# Designing a minibinder for a Planctomycetia sigma 54 modulation protein

The target is the sigma 54 modulation protein / S30EA ribosomal protein from Planctomycetia.

Target sequence: MSISITDRGGLLSNQLRQLAERRLLFALSRFDSRIVGIDLVVTDENGPRGGIDKACRLSVYLRHANDVVISDKDADIAVCITRAAERAGRAVSRTIERSRSFDRLRPVLVESNTESSIADD

Starting binder sequence: NEEKEREYEEILRLYRILQKMYKEYVERRKIATSDEEKEEVEEKIKQLYEELQYMEELLKELEKQ

Predicted complex (target, then binder):
Amino acid sequence: MSISITDRGGLLSNQLRQLAERRLLFALSRFDSRIVGIDLVVTDENGPRGGIDKACRLSVYLRHANDVVISDKDADIAVCITRAAERAGRAVSRTIERSRSFDRLRPVLVESNTESSIADD
Amino acid sequence: NEEKEREYEEILRLYRILQKMYKEYVERRKIATSDEEKEEVEEKIKQLYEELQYMEELLKELEKQ
Repeated sequence: MSISITDRGGLLSNQLRQLAERRLLFALSRFDSRIVGIDLVVTDENGPRGGIDKACRLSVYLRHANDVVISDKDADIAVCITRAAERAGRAVSRTIERSRSFDRLRPVLVESNTESSIADD
Repeated sequence: NEEKEREYEEILRLYRILQKMYKEYVERRKIATSDEEKEEVEEKIKQLYEELQYMEELLKELEKQ
């Protein structure tokens, strides 16, 4: 599982970058066999005004399933990253479960034309 | 110096976010009803506890500098 962190605003000290990686691993490492890659981008969108101006975009690229993309904003980049990682973990879990149900049904549906298989969802 | 103080404050803020998450999961454990929910909550509590210990040691190290 590869992790790429792009810091476009100089928001991440060395320690905060390491902690961000730990947050991503904690949320996503149990899905390692299903993940192609993880990409986190952080930016400072409207810094001169203050307020909620730090943004993160977290992309999780999955094997045999749709990618998961989470965007979040906060005044504090650590909050932004932590919340995005937790949301991503839940979204990846749901996406993998949906993919497993679809794969189980696909061979049968393609061959048999059944309409009742959706009840298992 | 000021750079070290900023780094410490950023890490402390993250530590407090994780403390809040930990407390929220402990409360969920008290009211969890299904075996699946109980198992999920216990795993999250364990992971957060370990991370909080790691961050406590990191904060101690930064205070000595």

All structures and binding changes here are computed predictions, not lab measurements.

## Around the target's R22 and R23

In the starting binder, L18 rests against the target's R23, K44 pairs with its E86 while lying near its R30, and E51 forms salt bridges with its R22 and R23. Is L18A/K44I/E51V predicted to be deleterious to binding? Yes, severely. The variant has no reliable placement on the target. Losing salt bridges and packing together could explain this, though no single swap can be blamed.

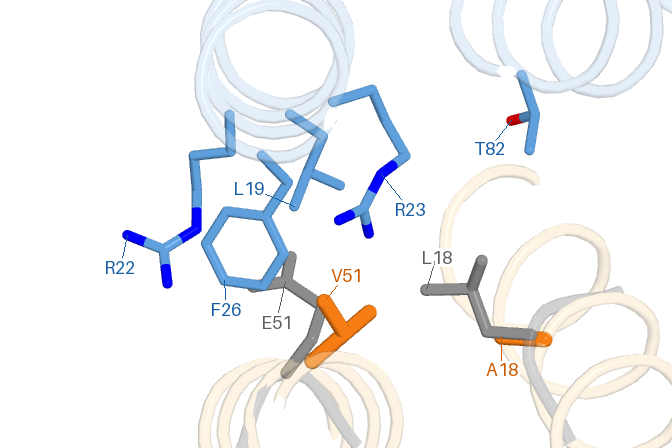
E51V and L18A, overlaid on the parent's pose near the target's L19, R22, R23 and F26, with old side chains gray, new ones orange and target residues blue. Here and below, any dashes link polar atoms that lie close in one sampled model; some don't hold up in repeat predictions, and the text doesn't count them.

The binder's E7 lies against the target's Q15, away from the salt bridges of E51. Would you keep the E7A/E51T variant or drop it? Drop it; predicted binding suffers badly, and the docking becomes uncertain. Threonine is polar but uncharged, so it is probably a poor partner for the arginines, and trimming E7 may add to the cost.

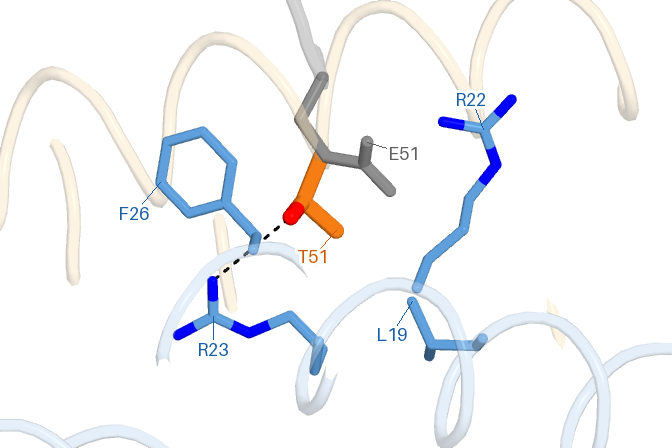
E51T beside the target's L19, R22, R23 and F26.

Along with E7 and E51, the next variant changes the binder's L58, which sits on the target's Q15 and L19. Is modelled binding enhanced by E7A/E51A/L58F? No, it is greatly diminished, and no convincing complex emerges. The acid at 51 is gone again, but the other swaps could also be responsible.

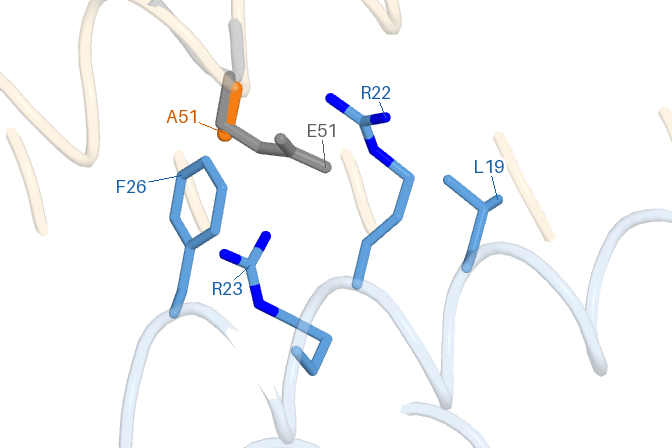
E51A, overlaid on the parent's pose, with the target's L19, R22, R23 and F26.

## Near the target's S13 and L16

The binder's E10 only grazes the target's S13 and L16. How would binding be expected to shift if the binder took on E10G? It would likely weaken, and the model no longer settles on a pose. Such light contacts hardly explain that, but glycine favors helices poorly and may loosen the binder's first one.

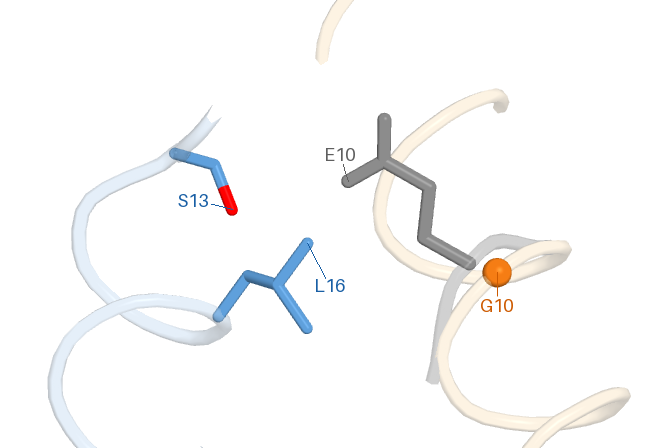
E10G, overlaid on the parent's pose, near the target's S13 and L16.

With E7 on the target's Q15 and E10 skimming its S13 and L16, the binder also leans on the target's F26 through Q47. Does E7D/E10R/Q47Y strengthen or weaken the predicted complex? It weakens it. D7 hydrogen-bonds to the target's S13, both D7 and R10 touch its L16, and Y47 stays on F26. These reasonable-looking contacts leave the loss unexplained.

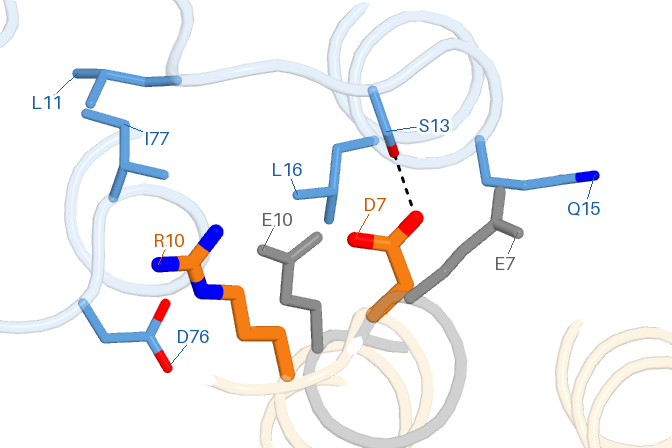
E10R and E7D among the target's L11, S13, Q15, L16, D76 and I77.

## Along the target's L19, R22 and R23

E51 reaches the target's R22 and R23 from the binder's second helix. What is your best estimate: does E51P strengthen, weaken or preserve binding? It weakens it sharply, by this estimate, leaving no dependable pose. Proline removes the charge and cannot donate the backbone hydrogen bond a helix needs, so the damage is probably twofold.

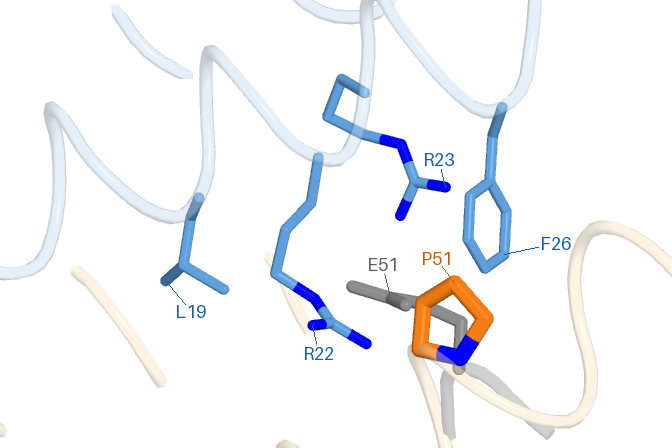
E51P, overlaid on the parent's pose, facing the target's L19, R22, R23 and F26.

Farther along from E51 and its salt bridges, the binder's M55 brushes the target's L19, and L58 covers Q15 and L19. Is E51Q/M55Y/L58Q deleterious to predicted binding? Yes, and the binder's position becomes unclear. Glutamine keeps roughly the shape of glutamate without its charge, which suggests that charge matters, although the changes beside L19 cloud the comparison.

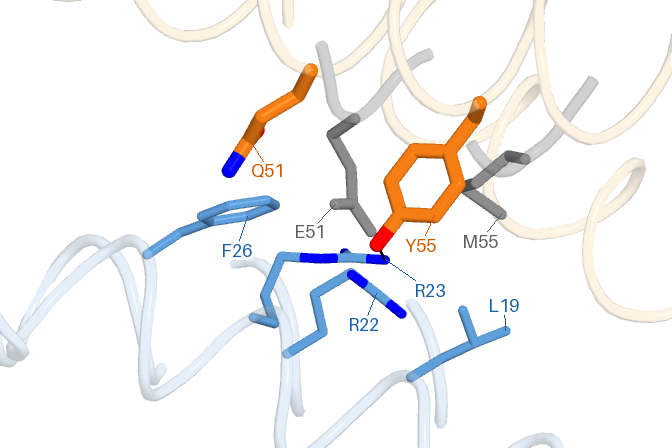
E51Q and M55Y near the target's L19, R22, R23 and F26.

The binder's E51 both packs against the target's R23 and pairs with the charges of R22 and R23. Would you keep E51D or drop it? Keep it; predicted binding improves greatly, and this becomes the parent sequence. D51 retains the salt bridges but no longer packs on R23, while the binder's Y54 gains hydrogen bonds to the target's Q15 and Q18. A shorter acid may let the helix seat better while still satisfying the arginines.

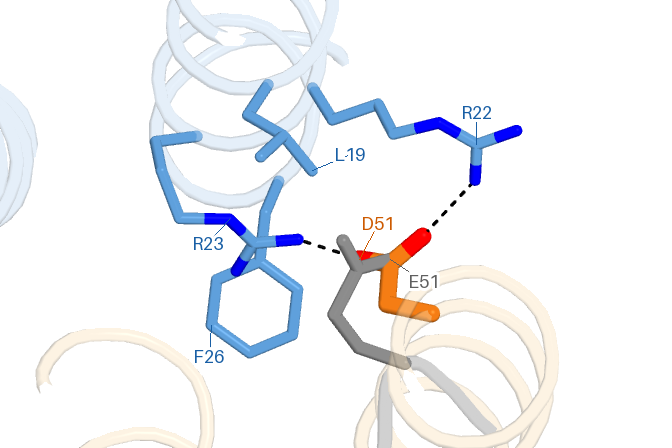
E51D with the target's L19, R22, R23 and F26.

In this parent, the binder's L18 lies on the target's R23, and M55 now rests on its L19. Is computed binding enhanced by L18D/M55S? No, it falls steeply, and no trustworthy arrangement is found. An acid near arginine sounds attractive, but arginine also has a greasy stem. Both swaps probably strip away useful nonpolar packing.

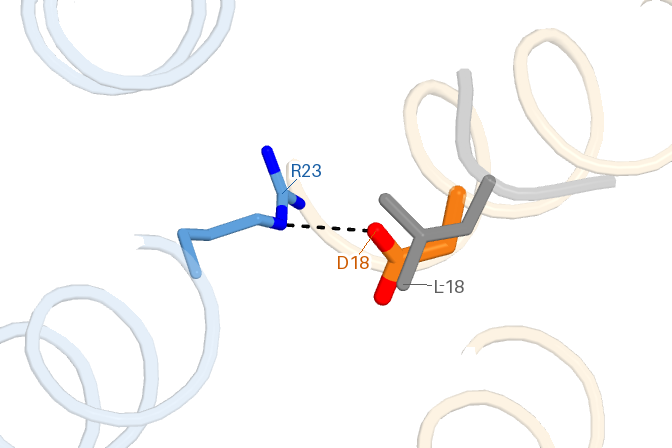
L18D next to the target's R23.

## Across the target's two contact helices

The binder's I11 touches the target's L19, I17 touches its V79, and K44 lies along its F26, hydrogen-bonding to that residue's backbone. How would modelled binding shift with I11M/I17Y/K44R? It would likely weaken.

M11 stays on L19, and Y17 spreads over V79, T82 and R83. R44 pairs with the target's E86 but loses the backbone bond and comes near the positive R30. Elsewhere, the binder's Y25 gains a hydrogen bond to E86, while E7 and Y54 lose theirs to the target's S13 and Q18. The new contacts apparently fail to make up for those disturbed.

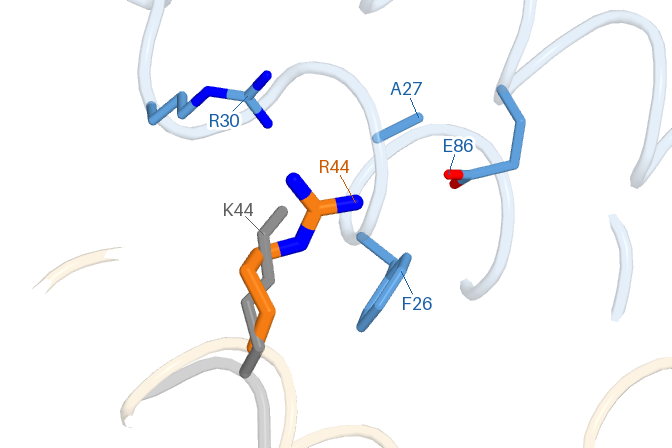
K44R among the target's F26, A27, R30 and E86.

The binder's L58 nestles against the target's Q15 and L19. Does L58K strengthen or weaken the modelled complex? It weakens it drastically, and the docked position is in doubt. A flexible, charged lysine probably cannot replace the compact nonpolar fit of leucine.

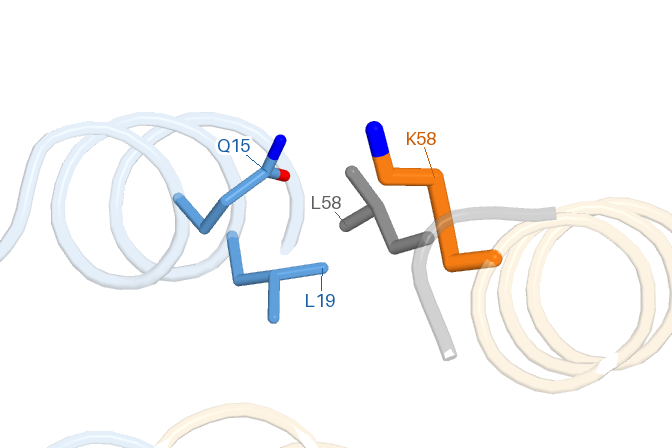
L58K beside the target's Q15 and L19.

At the opposite end of the interface from L58 and its Q15 and L19 contacts, the binder's Y25 meets the target's F26. Would you estimate that Y25E/L58Y strengthens, weakens or preserves binding? It weakens it greatly, by this estimate, with no credible pose. Glutamate gives up an aromatic contact and tyrosine may be too bulky at 58; either could be the cause.

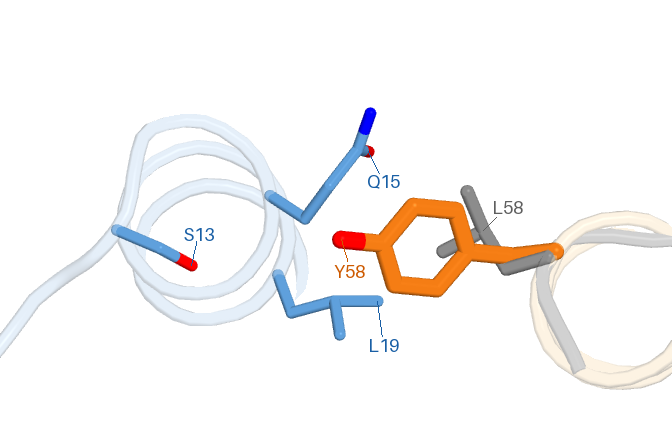
L58Y, overlaid on the parent's pose, near the target's S13, Q15 and L19.

The binder's R13 forms a salt bridge with the target's D76, L14 contacts its L19, A78 and T82, and E42 has no lasting contact. Is R13S/L14F/E42S expected to be deleterious to binding? No; it is advantageous, and all three swaps enter the parent sequence.

The binder's new S13 hydrogen-bonds to D76, F14 reaches the target's L16, L19, R23 and A78, and S42 stays out of contact. The binder's E10 also gains packing on I77 and a hydrogen bond to the backbone of A78. The ring plausibly fills the space between the target's helices better, though the swaps share the credit.

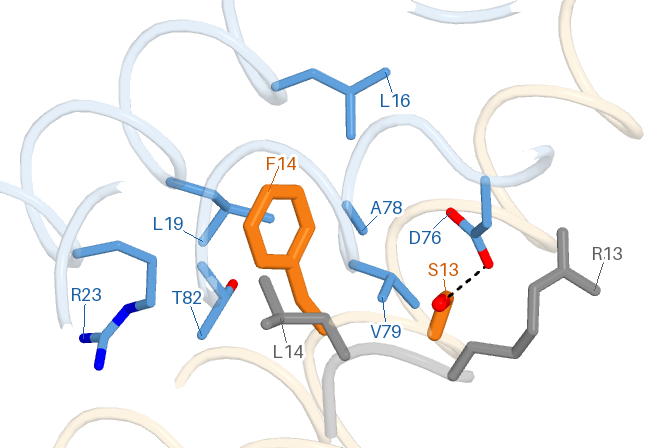
L14F and R13S with the target's L16, L19, R23, D76, A78, V79 and T82.

The binder's F14 now spans the target's L16, L19, R23 and A78, while K44 holds the backbone of F26. Would you keep F14L/K44R or drop it? Drop it; predicted binding suffers heavily. L14 reaches only L19 and R23, and E10 loses its bond to A78. R44 again trades the backbone bond for a salt bridge with E86. This fits a preference for phenylalanine at 14, but arginine at 44 may be costly too.

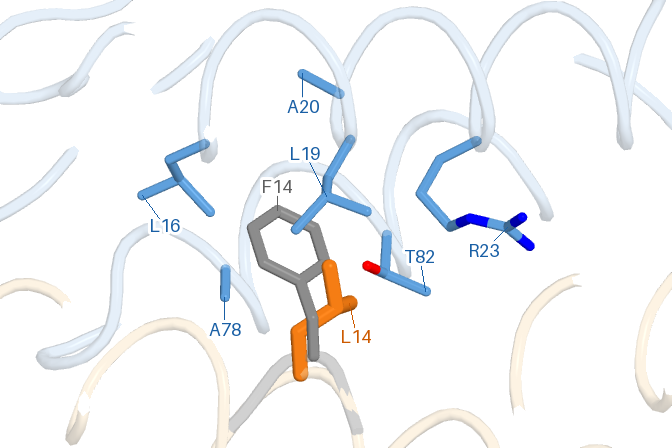
F14L amid the target's L16, L19, A20, R23, A78 and T82.

## The edges of the interface

The binder's R16 makes no consistent target contact, and E40 only just reaches the target's R30. Is predicted binding enhanced by R16K/E40F? Yes, and both swaps join the parent sequence. K16 remains uninvolved, while F40 packs against R30. Aromatic rings pair well with arginine, making F40 the likelier contributor, although it is never tried alone.

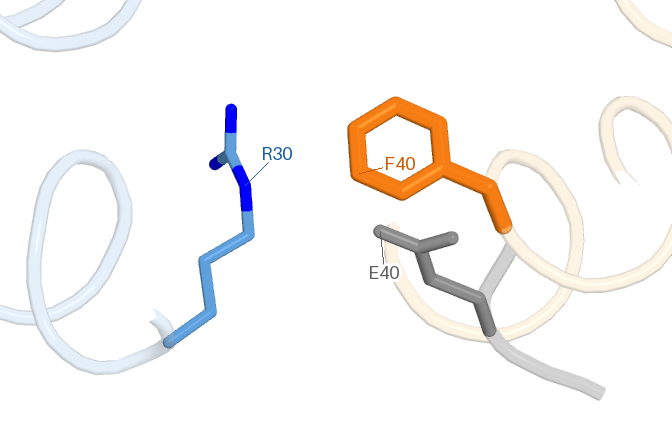
E40F alongside the target's R30.

In the current parent, the binder's E7 hydrogen-bonds to the target's S13, in a loop. How would predicted binding shift if the binder took on E7A? It would likely weaken. A7 has no stable contact, and the binder's Y54 loses its hydrogen bond to the target's Q15. The glutamate seems to help pin down this end of the interface.

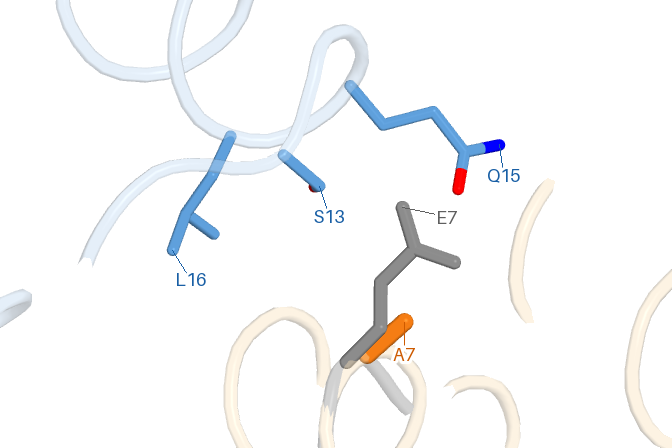
E7A near the target's S13, Q15 and L16.

The binder's L58 now packs against just the target's Q15. Does L58F strengthen or weaken the computed complex? It weakens it substantially. F58 still touches Q15, so the contacts offer no explanation. With lysine also faring poorly alone, the position may need leucine's particular shape as well as its nonpolar character.

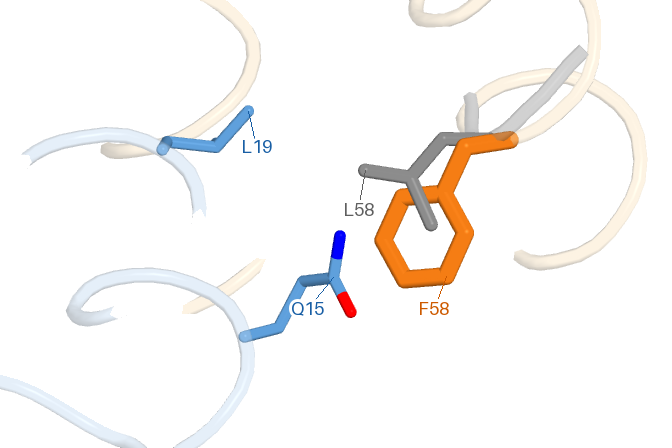
L58F with the target's Q15 and L19.

The binder's Y25 rests its ring on the target's F26. By your best estimate, does Y25I strengthen, weaken or preserve binding? It weakens it, according to the prediction. I25 loses steady contact with the target, and a regained hydrogen bond from the binder's Y54 to the target's Q18 does not compensate. Isoleucine probably lacks the reach to meet F26.

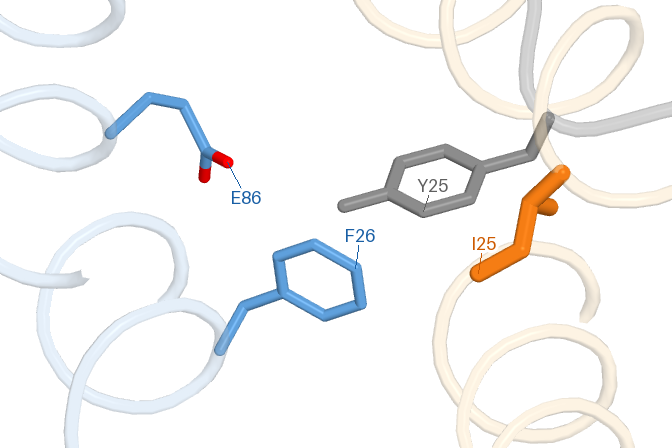
Y25I near the target's F26 and E86.

## What the target favors

The best design carries R13S/L14F/R16K/E40F/E42S/E51D. Its modelled interface is confident, and its predicted binding is far better than the starting binder's.

Final binder sequence: NEEKEREYEEILSFYKILQKMYKEYVERRKIATSDEEKEFVSEKIKQLYEDLQYMEELLKELEKQ

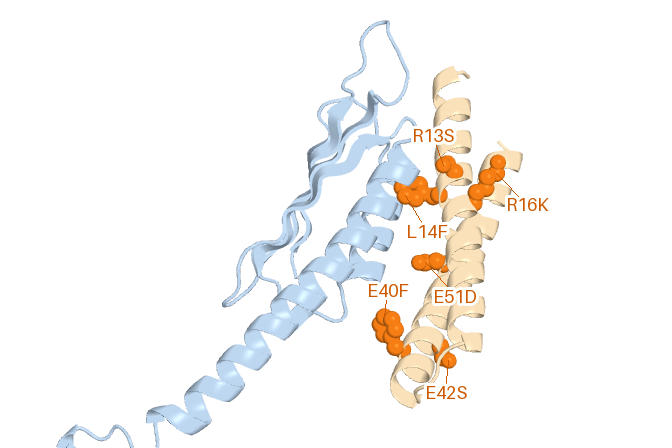
The final complex, with the target pale blue, the binder pale orange and side chains that differ from the start as orange spheres.

The predictions favor a short acid at binder position 51, facing the target's R22 and R23. Aspartate gives the clearest single-swap gain, and every variant with an uncharged residue there fares worse, though most carry other swaps.

Nearby, they favor nonpolar packing: the binder's I11 and M55 on the target's L19, L18 on R23, I17 on A78, V79 and T82, and F14 between the target's helices. The target's F26 is surrounded by the binder's M21, Y25, K44, Q47 and L48, with an aromatic ring preferred at 25. The binder's F40 on the target's R30 and its S13 on the target's D76 both belong to favorable combinations.

At the other end, the models favor keeping the binder's E7 and Y54 for hydrogen bonds to the target's S13 and Q15, and leucine at 58. They argue against lysine or an aromatic ring at 58, glycine at 10 and proline at 51. They also suggest caution with arginine at 44, since both variants that gain its salt bridge to the target's E86 lose a backbone hydrogen bond and are predicted to bind less well.